Shaping a minibinder for moss plastocyanin

A histidine sits at the surface of plastocyanin from the moss Physcomitrium patens, among loops rich in glycine, proline and other nonpolar residues. Beside it runs a short helix, and farther around the protein lies a cluster of acidic side chains. This surface was the target for an 80-residue helical minibinder.

Target sequence: AATVKMGGDDGALGFYPKDISVAAGESVTFVNNKGFPHNVVFDEDAVPAGVKTEDINHEDYLNGPNESFSITFKTPGTYEFYCEPHQGAGMKGVVTVS

Starting binder: YNEAIAKRRRKKLMNPRELTAVGFELQAEWMVKNGKLLEDMLALGRLMFAAFYANYKVPLSKEEAMRMAMEAFEEAKRRQ

Here is the predicted structure of the unmutated complex.
Amino acid sequence: AATVKMGGDDGALGFYPKDISVAAGESVTFVNNKGFPHNVVFDEDAVPAGVKTEDINHEDYLNGPNESFSITFKTPGTYEFYCEPHQGAGMKGVVTVS
Amino acid sequence: YNEAIAKRRRKKLMNPRELTAVGFELQAEWMVKNGKLLEDMLALGRLMFAAFYANYKVPLSKEEAMRMAMEAFEEAKRRQ
Repeated sequence: AATVKMGGDDGALGFYPKDISVAAGESVTFVNNKGFPHNVVFDEDAVPAGVKTEDINHEDYLNGPNESFSITFKTPGTYEFYCEPHQGAGMKGVVTVS
Repeated sequence: YNEAIAKRRRKKLMNPRELTAVGFELQAEWMVKNGKLLEDMLALGRLMFAAFYANYKVPLSKEEAMRMAMEAFEEAKRRQ
């Protein structure tokens, strides 16, 4: 399992780390840190074939410190994700599932 | 199902400025509820200007970012 901070300790709008590796069946936990609100969403063309983003998206915003959620990745491949309200700030990352 | 589809359609239709505004609105709500000052919100506006300009090239000027932050804070205070 892996843990990702949403927002840097200095308030930077990013995922820390932004590049994550897990084994198939493992989870990534996203923990709200600073600069919220944050969410985690995937576009259909940025996930492995056959993966339904509606099954892994967390569209509801986290708007308080230390709130968290987890996403379990079953299909091997590369998953690109981003924070919707901070997409313009470049707040995005990649999960590699092997 | 319908909620997930509706959210995708809103995301698909929302431009970077609209997404930025949603972020300011939600952050302002948290800040007011937790007793933060206008200056705390304006710091976020400065951060968003720098990050947005670097990533998009469609102008969200410094003046616009600061105005969006201030207006979101004032609206959140009015609702509290």

Each variant was compared with the best design so far, called the template. All structures and rankings here are predictions, with no binding measurements behind them. Mutations always refer to the binder, and target residues are labelled as such.

The first variant carried K11R in helix 1. The starting design had no reliable pose, so the lysine's contacts were unknown. The variant ranked higher and became the template. R11 formed a salt bridge with target E84, and arginine's broad charged group may have helped settle the binder against the acidic surface.

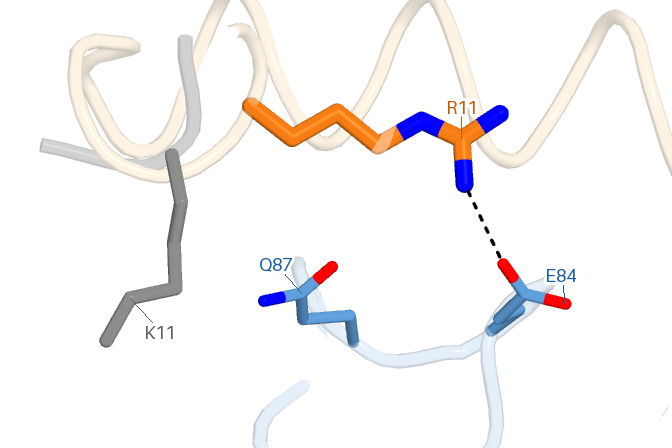
K11R near target E84 and Q87, with the old side chain gray, the new one orange and target residues blue. Throughout, dashed lines are the polar contacts of just the one model drawn; the description keeps to bonds found in a majority of the models.

R11V+L44M+F52Y replaced that bridging arginine and two helix 3 residues: L44, which grazed target L13, G35 and F36, and F52, which grazed target G88. It ranked far lower. The complex could not be modelled with confidence, leaving no contacts to show which mutation mattered.

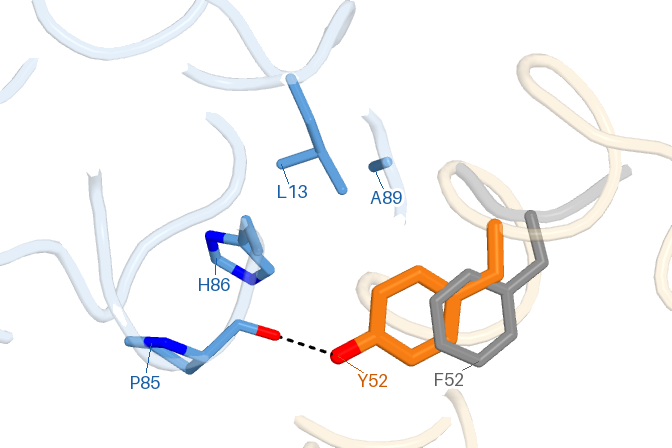
F52Y beside target L13, P85, H86 and A89.

In I5K+K7R+L44M, the same leucine changed along with two helix 1 residues. I5 had brushed target E44, while K7 had no steady partner. This combination was predicted to impair binding. K5 formed a salt bridge with target E44 and M44 packed against target L13 and G35, but binder R8 and R9 lost their bridges to target E84 and E44. The new contacts may not have repaid those losses.

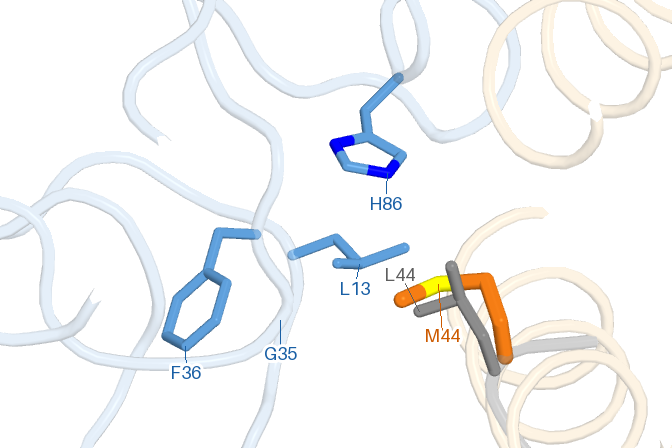
L44M among target L13, G35, F36 and H86.

L44M was then made alone, at the leucine's light contact with target L13, G35 and F36. It probably ranked lower. The methionine only skimmed target G11 and G35, and the pose shifted, suggesting that the flexible side chain did not seat well on this template by itself.

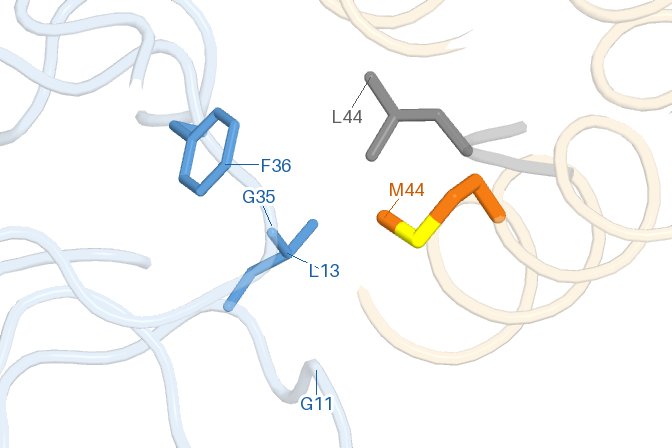
L44M with target G11, L13, G35 and F36.

G23F+F52N altered a helix 2 glycine lying just against target P85 and the phenylalanine near target G88. The ranking fell steeply, and no dependable pose emerged. A ring may not fit where glycine allowed a close approach, though the polar replacement at position 52 could also be responsible.

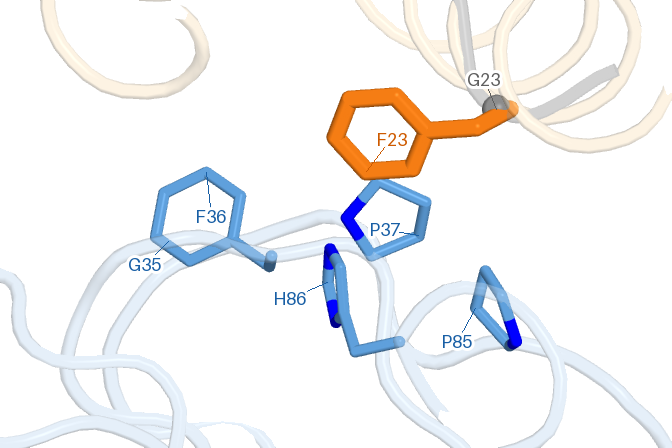
G23F facing target G35, F36, P37, P85 and H86.

Next came K7R+T20L+L44M. K7 had no lasting contact, T20 in helix 2 lightly touched target G88, and L44 still grazed the nonpolar loops. The variant ranked far higher, and all three mutations were carried forward. M44 packed against target L13 and G35, while binder R11 gained a hydrogen bond to target Q87 and binder Q27 gained one to the backbone of target F36. R7 found no partner, and L20 only brushed target G88. Leucine favors a helix more than threonine does and may have steadied helix 2, but the gain belongs to the combination.

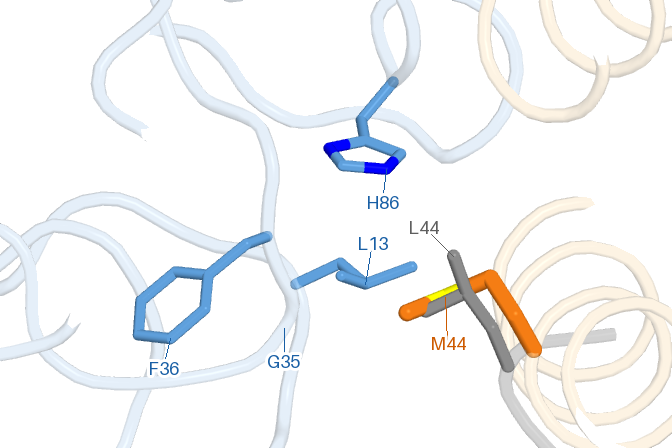
L44M alongside target L13, G35, F36 and H86.

R11L+F52W+M70A changed the arginine that now engaged target E84 and Q87, the phenylalanine skimming target G88 and A89, and a helix 4 methionine with no steady target contact. Predicted binding was greatly impaired. L11 rested on target Q87 and W52 on target G88, but binder Q27 and N55 lost their hydrogen bonds to the target backbone. Those losses could explain the drop, which cannot be assigned to one mutation.

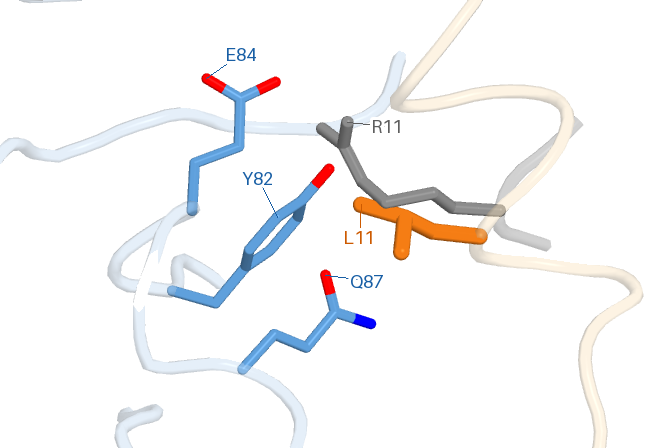
R11L near target Y82, E84 and Q87.

L19V+F52W+A54E combined the same tryptophan swap with changes to L19 in helix 2, which grazed target Q87 and G88, and A54 in helix 3, which had no regular partner. It ranked lower. V19 kept the light contacts, W52 packed against target G88, and the new glutamate stayed unpaired. Binder M48 came away from target L13, so looser nonpolar packing may have contributed.

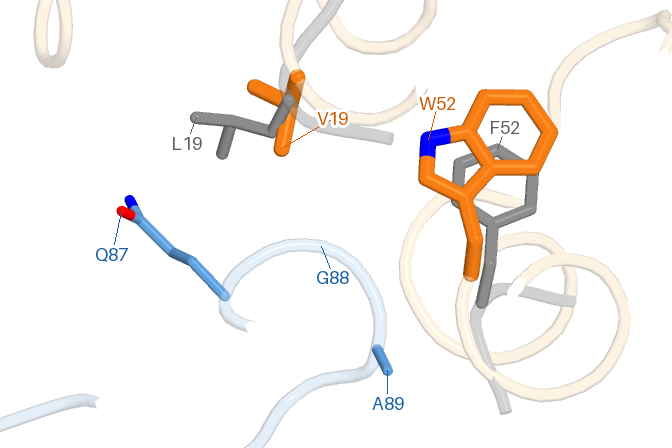
F52W and L19V around target Q87, G88 and A89.

Two tyrosines were replaced in Y1S+Y56I. Y1, at the start of the chain, made no stable target contact, and Y56 in helix 3 brushed target Q87, G88 and G90. The pair was predicted to improve binding and joined the template. S1 remained free, I56 just reached target G88, and binder R11 lost its hydrogen bond to target Q87. These contacts do not explain the gain.

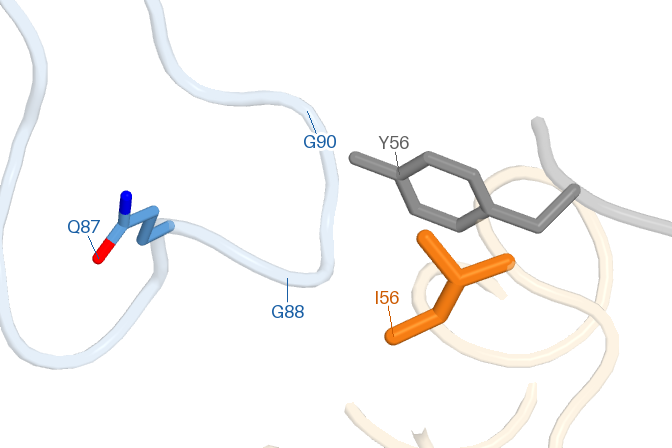
Y56I beside target Q87, G88 and G90.

M44Y put an aromatic ring in place of the methionine packed against target G35. This variant ranked far lower and had no reliable pose. Packing against glycine means lying close to the backbone, where there was probably too little room for a rigid tyrosine.

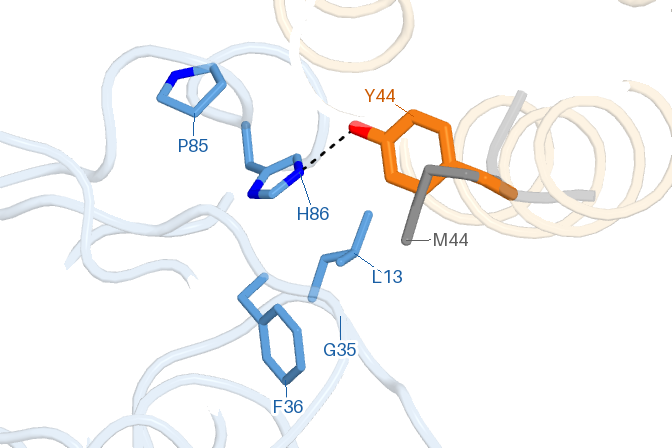
M44Y among target L13, G35, F36, P85 and H86.

F52W on its own enlarged a ring that by now rested on target G88 and A89. The ranking was essentially unchanged, and the template kept its phenylalanine. W52 packed against target G88, while binder I5 gained contact with target E54 and binder W30 lost its packing with target Y61. The larger ring seemed to be tolerated without adding anything.

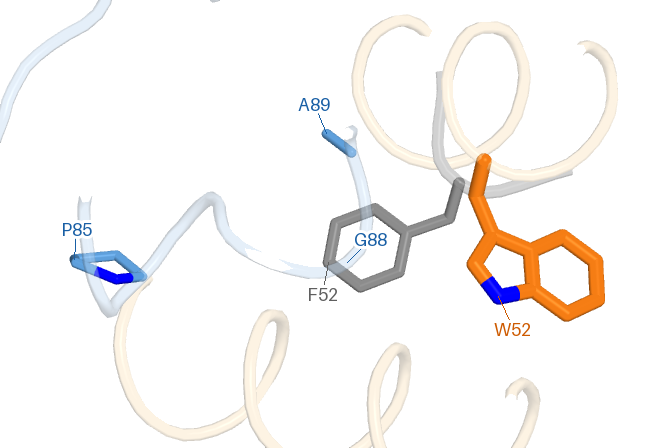
F52W near target P85, G88 and A89.

I5K+A51F+F52W repeated that swap while also changing I5, at the edge of target E44, and A51, which sat against target A89 from helix 3. It ranked lower. Yet K5 bridged to target E44 and E54, F51 reached target A12, L13 and A89, and W52 lay on target G88. Since F52W alone was neutral, the cost probably involved I5K or A51F, although the contacts do not reveal why.

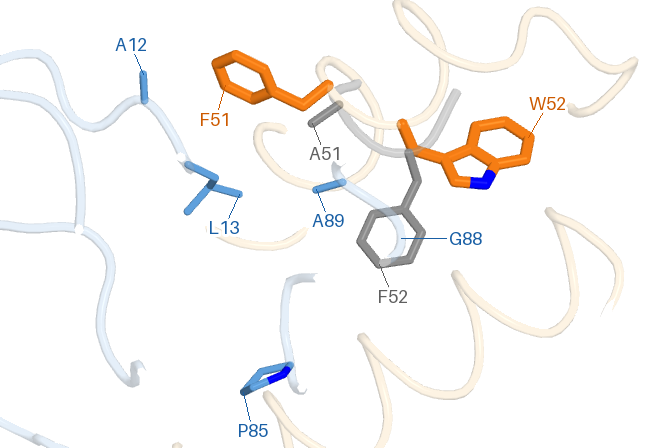
A51F and F52W with target A12, L13, P85, G88 and A89.

In L13G+P16R+I56K, neither binder L13 in helix 1 nor P16 in helix 2 had a steady target partner, and I56 lightly touched target G88. The mutations were predicted to impair binding. R16 grazed target G88, while K56 made no lasting contact. Glycine may have loosened helix 1, but its effect was not isolated.

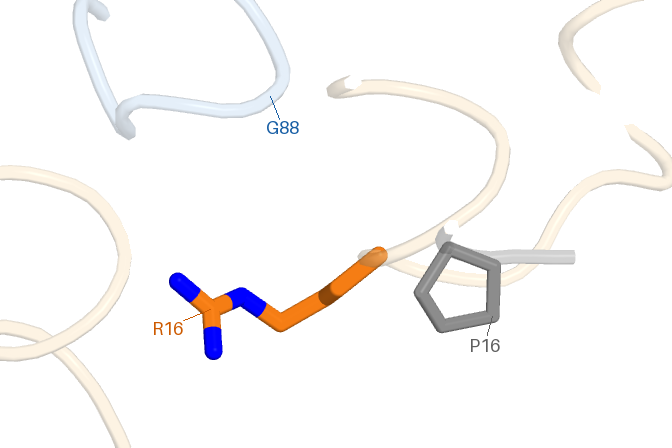
P16R next to target G88.

L19V+N34R+M44Q changed two packed residues, L19 on target G88 and M44 on target G35, plus a helix 2 asparagine that brushed target N63. It ranked far below the template, with no trustworthy pose. A polar amide at position 44 may suit the nonpolar patch poorly, though either other mutation could have contributed.

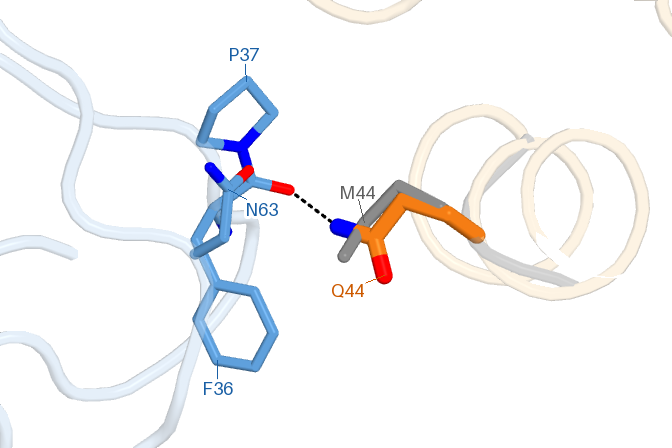
M44Q with target F36, P37 and N63.

R11V+L19K+F52Y replaced the arginine bridging to target E84, the leucine on target G88 and the phenylalanine on target G88 and A89. It ranked higher and became the template. V11 only grazed target Q87, K19 target G88, and Y52 target G88 and A89, so the contacts offer no clear reason. R11V and F52Y had both appeared in a much poorer variant, which suggests that the surrounding sequence mattered.

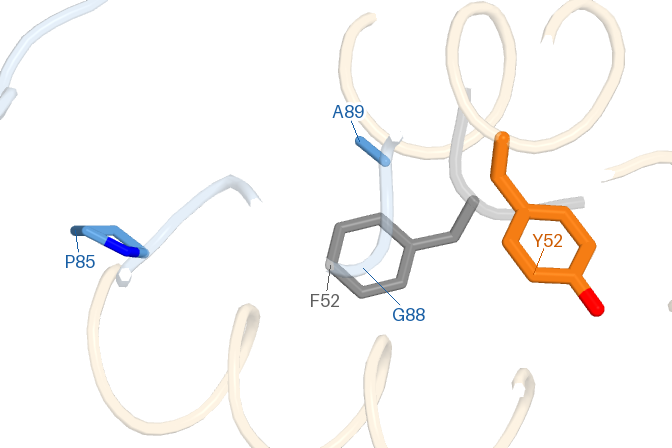
F52Y beside target P85, G88 and A89.

That variant was the best overall and ranked far higher than the start, from which it differed by Y1S+K7R+K11V+L19K+T20L+L44M+F52Y+Y56I.

Final binder: SNEAIARRRRVKLMNPREKLAVGFELQAEWMVKNGKLLEDMLAMGRLMFAAYYANIKVPLSKEEAMRMAMEAFEEAKRRQ

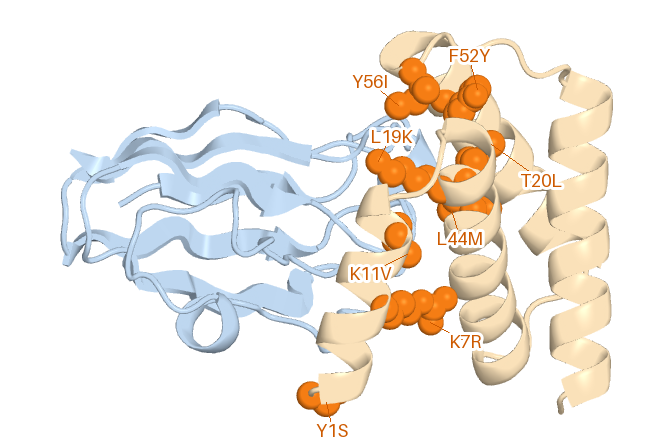
The final complex, with the target pale blue, the binder pale orange and side chains that differ from the start as orange spheres.

The predictions favor a binder that meets the target's acidic cluster with long, positive side chains. In the final model, binder R8 bridged to target E59 and E84, R9 to target E44, and K12 to target D43 and D45. Arginine beat lysine at binder position 11, but the best design managed without that bridge, and both variants adding a lysine at position 5 ranked lower.

Around target H86, the models favor nonpolar packing supported by hydrogen bonds. Binder L26 lay against target E84 and P85, the large ring of W30 covered target F36, P37, Y61 and N63, M44 met target L13 and G35, and M48 met target L13 and H86. Two binder amides supplied polar anchors: Q27 bonded to target H86 and the F36 backbone, and N55 to the backbone of target A89, where the small binder A51 also packed.

At binder position 44, the predictions favor a nonpolar side chain without a ring, with methionine succeeding only alongside other mutations. Position 52 accepted several aromatics. Tyrosine at 44 is the clearest thing to avoid. Glutamine there, bulky rings at 23 or 51, and glycine within helix 1 are also suspect, though each was tested only in combination.